A valine on one strand of the target, a CheW-like domain-containing protein from Actinoplanes, lay against three phenylalanines of the starting 79-residue minibinder. All structures and binding effects described here were computed, and would need confirmation by experiment.

Target sequence: MPEVESVMAALVFRAGPLLCALRLDEVVETMRPLETQPLAGTPPFVLGICVMRGVPTPVIDVSRLLRGDQGEPERYVAVRTERGAVALATGEIIGIRNVDTSATGGHPALLGGRSSRLVAGVGTIGAEPLLLLQSMRAVPDEVWEAAAAAVTS

Starting binder sequence: SLPTLIALLARFIKIKSLDLEEKKKELKEAVKELFKEMELVFADEYVENLDDYDEEEIDEMVEEFKNFTKVAVEKEANQ

Folding the sequences together gives this model.
Amino acid sequence: MPEVESVMAALVFRAGPLLCALRLDEVVETMRPLETQPLAGTPPFVLGICVMRGVPTPVIDVSRLLRGDQGEPERYVAVRTERGAVALATGEIIGIRNVDTSATGGHPALLGGRSSRLVAGVGTIGAEPLLLLQSMRAVPDEVWEAAAAAVTS
Amino acid sequence: SLPTLIALLARFIKIKSLDLEEKKKELKEAVKELFKEMELVFADEYVENLDDYDEEEIDEMVEEFKNFTKVAVEKEANQ
């Protein structure tokens, strides 16, 4: 049998002109943007803290992180990480698709080393190129600390 | 631009035949240029250190970036 791991189930969405994918097993849910309280002194791609199901949650704007683009988010995508949930502010949600990583089939998380803060690698879906994302390293430590402080206060 | 993407595709194809150390160096530079073409702010940071990867992983990266670029060329050519 040929290798079947070159395709993975992913949530596909836009971040500006870019097509992006997250492994479906990292995604908790999608939702409309929530009220988000800005944090002073954080990078522009950190929109701040929202309250998601009663839990203060960091919000990261994907197109700002990737390209420095300005604009209003269209959706929030809740993802799980080792340190807790993060909301990714994205453009249009395209849907759940199988994503072709034809050369590797299963190791996008190892690509890019230290540079894999959000981007794990590249792939394709049909006739379109896309960026493979992972959710965990985009949030600066001080943002996690602010979210934790809001829980205990 | 389409001409830049076509040049990058040719570059990734040529990288596949290089020895490991040249392959790493050329992959790093080609990906930097690709990400600059896409206007990504982290282009230099993304591929800063390839020493953690073995030859099989590097070959897989080269193939992934070649395929990504080929599809980008085809998409741009059809617009």

## F65V

Binder Phe65, in helix 4, rested on that valine, target Val122. F65V seemed to leave predicted affinity intact and was not retained. The smaller side chain only grazed Val122, suggesting that a large ring was not essential here.

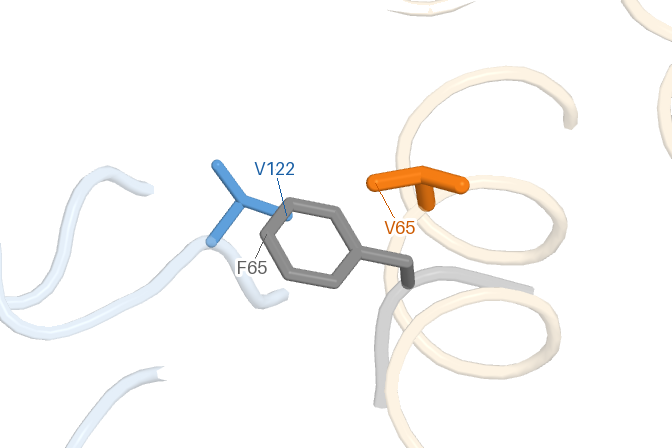
F65V beside Val122, with the old side chain gray, the new one orange and target residues blue. Dashes in these pictures mark polar contacts in a single prediction; only those that persist from model to model count as bonds in the text.

## V41L

Binder loop residue Val41 lay against target Leu66 and Arg67, with a backbone-to-backbone hydrogen bond to Leu66. Set against the starting design, V41L was indistinguishable in predicted binding and was dropped. Leucine kept these contacts, as expected for a bond needing no side chain.

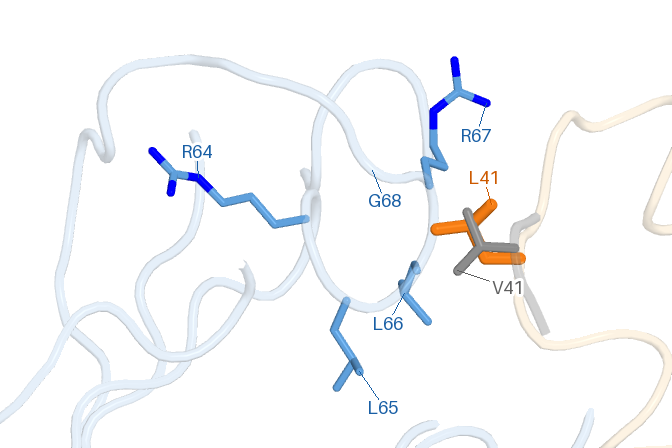
V41L with target Leu66 and Arg67.

## E57Y

Glu57, in binder helix 4, just reached target Leu110. E57Y made modelled binding no different and was set aside. Tyrosine met target Thr104 and His107, but these loop contacts apparently added little.

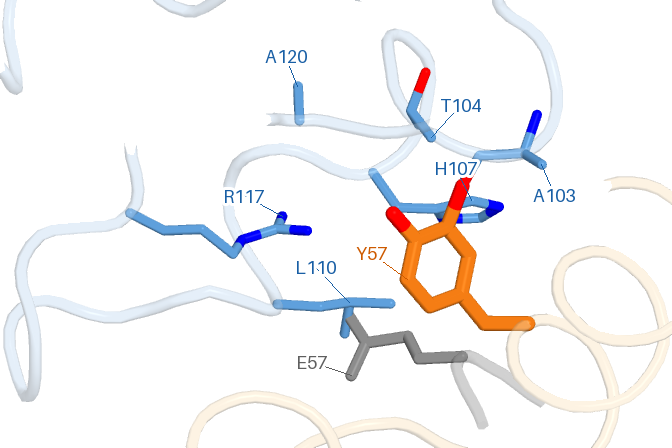
E57Y with target Thr104, His107 and Leu110.

## F65H

Binder Phe65, the neighbor of target Val122, was next replaced by histidine. In the F65H variant, the predicted interaction was strengthened, making it the best design so far. Histidine still touched Val122. The contacts gained elsewhere had also appeared with F65V, so they did not explain the improvement; a compact, partly polar ring may simply have suited the position.

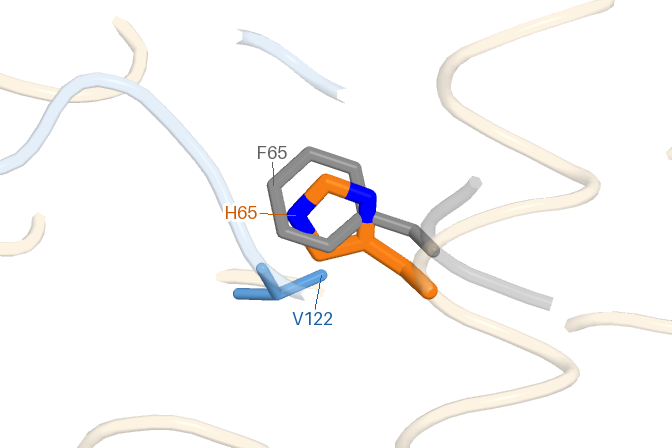
F65H beside target Val122.

## M38R

Met38, in binder helix 2, hydrogen-bonded through its backbone to target Arg67. M38R pushed predicted binding sharply downward and was discarded. The variant could not be placed reliably on the target. Arginine may have brought charge too near the nonpolar target residues Leu18 and Pro129.

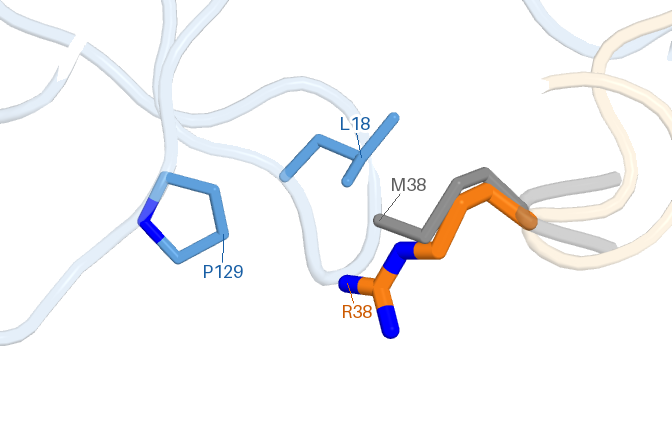
M38R laid onto the earlier design's pose, near target Leu18 and Pro129.

## F42L

Binder loop residue Phe42 covered target Leu66, Val119 and Leu131. F42L appeared to preserve predicted affinity and was not adopted. Leucine met target Leu118 instead, while binder Glu45 gained a hydrogen bond to that residue's backbone, perhaps compensating for the lost packing.

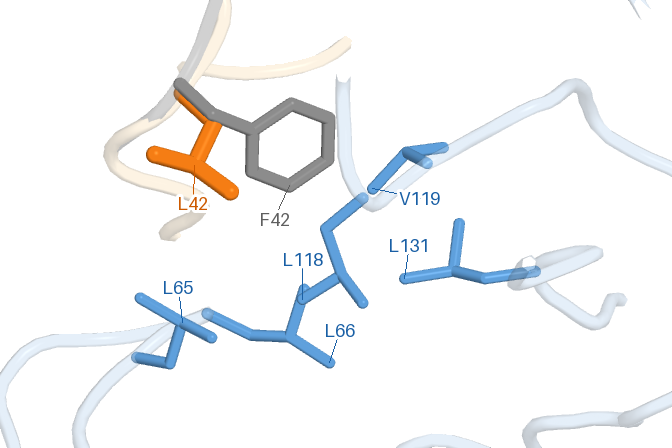
F42L with target Leu66, Leu118, Val119 and Leu131.

## F68Y

Phe68, in binder helix 4, sat against target Val122, Pro129, Leu130 and Leu131. Compared with the best design so far, F68Y was inferior in predicted binding and was rejected. Tyrosine kept the same partners, so the cost probably came from placing a hydroxyl on this nonpolar patch.

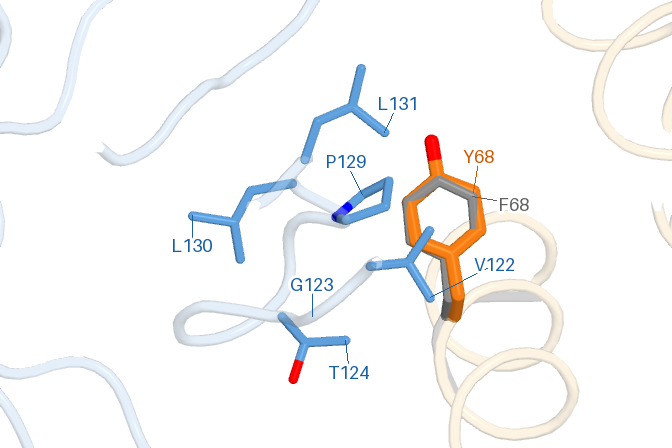
F68Y with target Val122, Pro129, Leu130 and Leu131.

## F35Y

Phe35, in binder helix 2, also leaned on target Val122. F35Y made modelled binding much weaker and was discarded. The contact survived, leaving the loss unexplained, although the hydroxyl may have lacked room or a hydrogen-bonding partner.

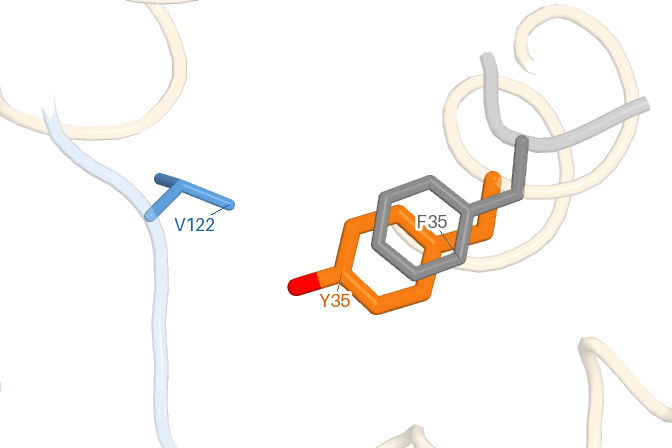
F35Y beside target Val122.

## F35W

The same binder phenylalanine, beside target Val122, was then changed to tryptophan. In the F35W variant, the predicted interaction was greatly weakened, and Phe35 stayed. Tryptophan met target Leu111 and Val119 instead, and binder Leu40, Phe42 and Glu45 each lost a contact. Both replacements suggested little tolerance for a larger or more polar ring.

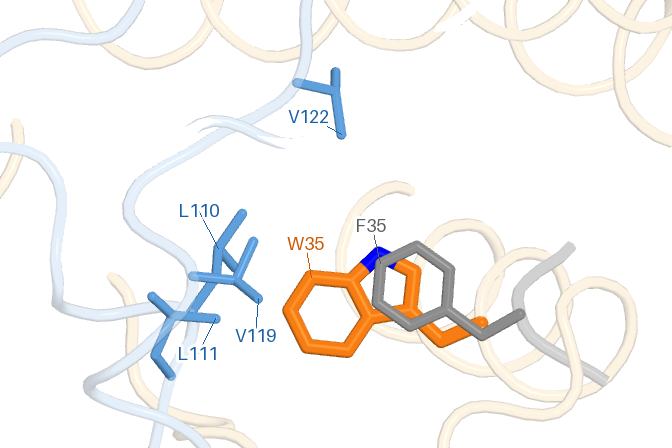
F35W with target Leu111, Val119 and Val122.

## V41L with His65

V41L was repeated in the binder carrying His65, where Val41 still touched target Leu66 and Arg67. It moved predicted binding in neither direction and was not kept. The local packing and backbone hydrogen bond again persisted, suggesting that either aliphatic side chain would serve.

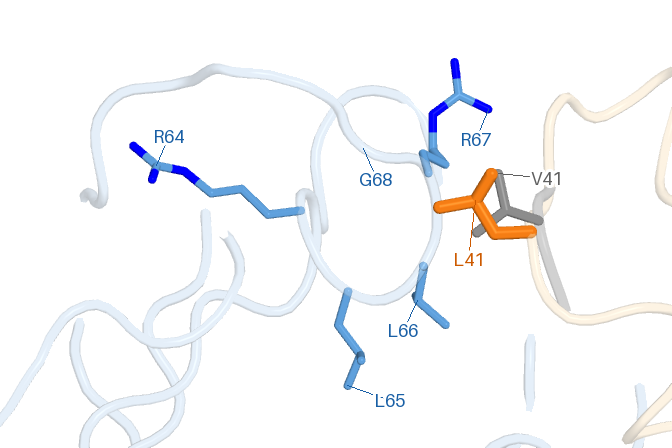
V41L with target Leu66 and Arg67.

## V71N

Val71, in binder helix 4, contacted target Thr124, Ala127, Glu128 and Pro129. V71N seemed to diminish predicted affinity severely and was rejected. Asparagine lost the Glu128 contact, although binder Lys75 gained a hydrogen bond to the backbone of target Pro17. The amide may have shed water without finding a replacement partner.

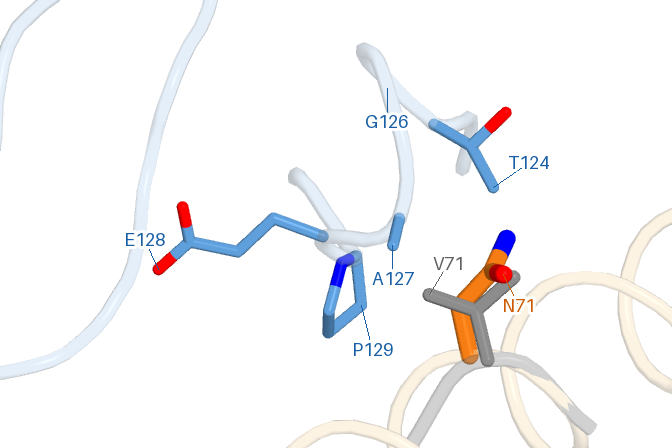
V71N with target Thr124, Ala127, Glu128 and Pro129.

## E45P

Glu45, in binder helix 3, lay against target Arg117. Set against the best design so far, E45P was far inferior in predicted binding and was discarded. Proline only brushed target Gly112 and Arg114, the binder shifted, and its Tyr46 left target Val119 and Gly121. Proline's rigid backbone probably distorted the helix, and new contacts with target Leu110 and Leu111 did not compensate.

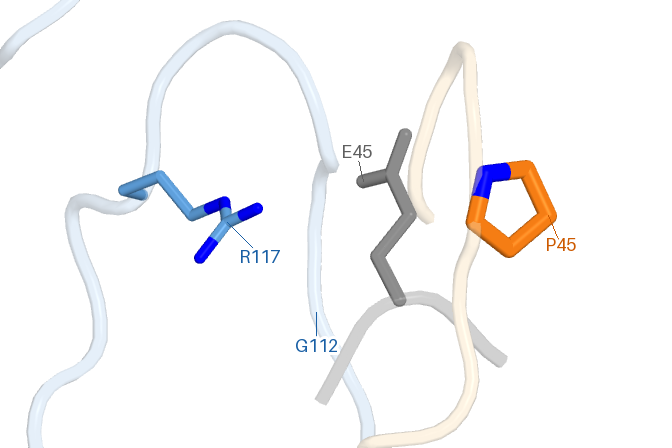
E45P with target Gly112 and Arg117.

## D52Y

Asp52, in binder helix 3, made marginal contact with target Arg114. D52Y made modelled binding weaker and was dropped. Tyrosine reached target Leu110, but removing a negative charge near an arginine may have cost more than this packing returned.

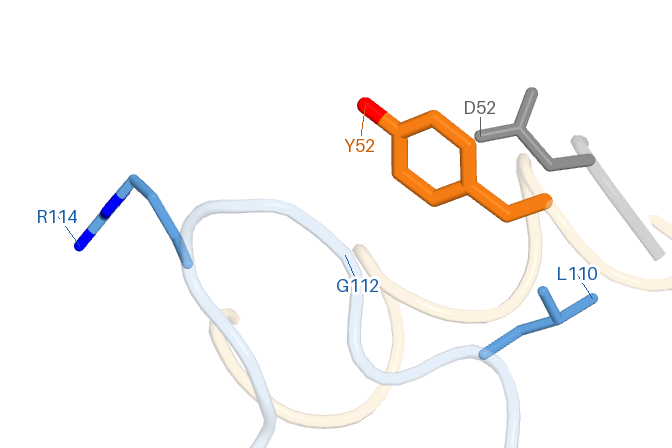
D52Y with target Leu110 and Arg114.

## H65I

Binder His65 rested on target Val122. In the H65I variant, the predicted interaction was weakened, so histidine remained. Isoleucine still touched Val122, but binder Phe35 no longer did, and binder Leu40 left target Leu66 and Leu131. Like valine, isoleucine may have lacked the shape or polarity that favored histidine.

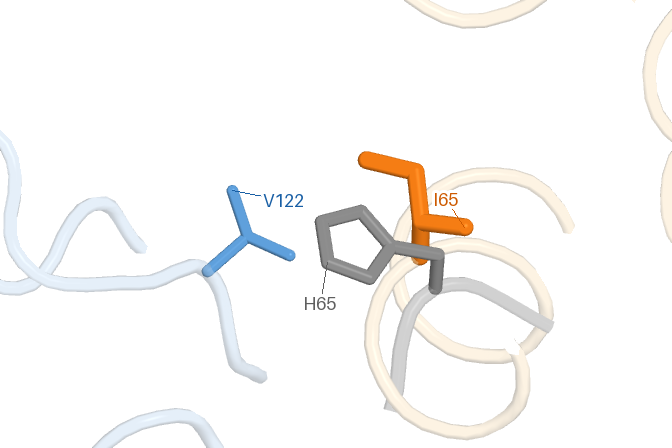
H65I beside target Val122.

## N49G

Asn49, in binder helix 3, touched target Arg114 and hydrogen-bonded to its backbone. N49G left predicted binding essentially level and was not retained. Glycine lost both interactions and only skimmed target Arg117, suggesting that this hydrogen bond contributed little.

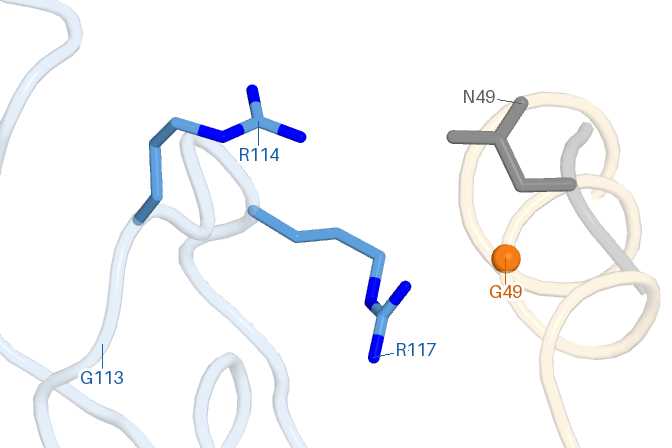
N49G with target Arg114 and Arg117.

## V71A

Binder Val71, against target Thr124, Ala127, Glu128 and Pro129, was next reduced to alanine. V71A appeared to enhance predicted affinity and became the best design so far. Alanine touched only Glu128 and Pro129, while binder Lys75 gained packing on Pro129 and a hydrogen bond to the backbone of target Pro17. That bond had also formed with V71N, so it was not sufficient alone. A small nonpolar side chain probably let the helix settle more comfortably.

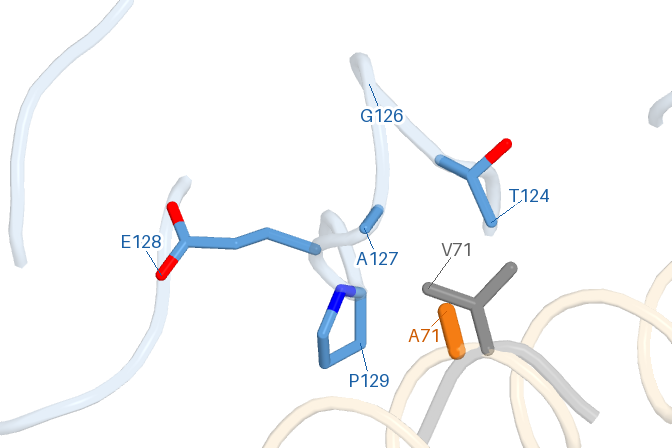
V71A with target Thr124, Ala127, Glu128 and Pro129.

## E64S

Glu64, in binder helix 4, lay on target Ala103 and Thr104. Compared with the best design so far, E64S was indistinguishable in predicted binding and was not adopted. Serine kept only the Thr104 contact, implying that glutamate's length and charge mattered little.

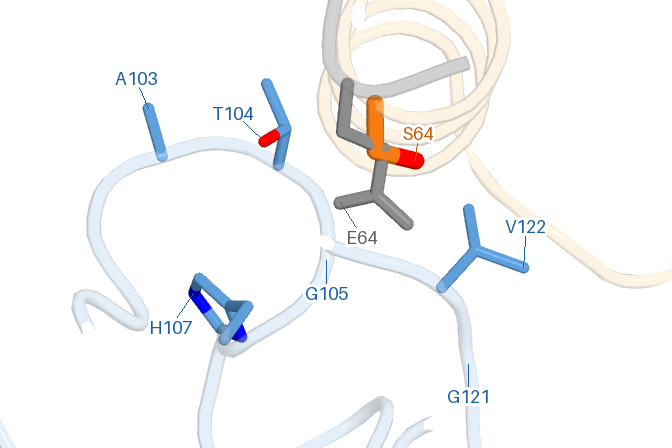
E64S with target Ala103 and Thr104.

## The final design and the target's preferences

The best design overall carried F65H+V71A. It had a confidently modelled interface and was predicted to bind far better than the starting design.

Final binder sequence: SLPTLIALLARFIKIKSLDLEEKKKELKEAVKELFKEMELVFADEYVENLDDYDEEEIDEMVEEHKNFTKAAVEKEANQ

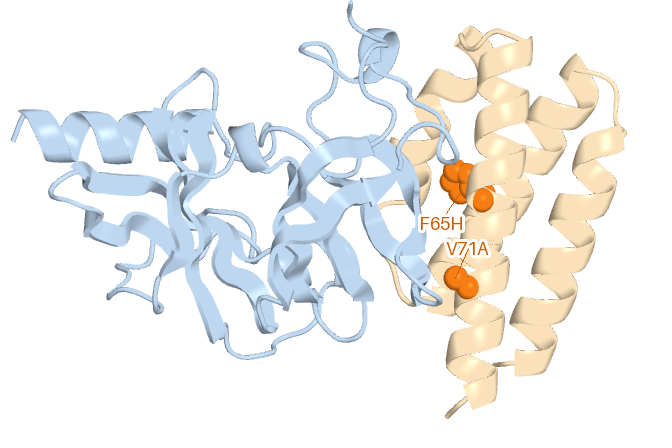
The final complex, with the target pale blue, the binder pale orange and the side chains that differ from the start as orange spheres.

The predictions favored nonpolar packing around target Val122, Pro129 and Leu131, supplied by phenylalanine at binder positions 35 and 68. Histidine was preferred at binder position 65, and the small, nonpolar alanine at 71. Beside this patch, binder Met38 to Phe42 engaged target Leu66 and Arg67 through packing, backbone hydrogen bonds and a salt bridge from binder Glu39, while binder Lys75 paired with target Glu128. Binder positions 41 and 42 each accepted leucine, and 49, 57 and 64 tolerated the substitutions tried.

The predictions argued against tyrosine at binder positions 35, 52 and 68, tryptophan at 35, arginine at 38, proline at 45, isoleucine in place of His65, and asparagine at 71. Overall, they favored side chains that fitted the central patch without crowding it, and gave no reward for added bulk at its edges.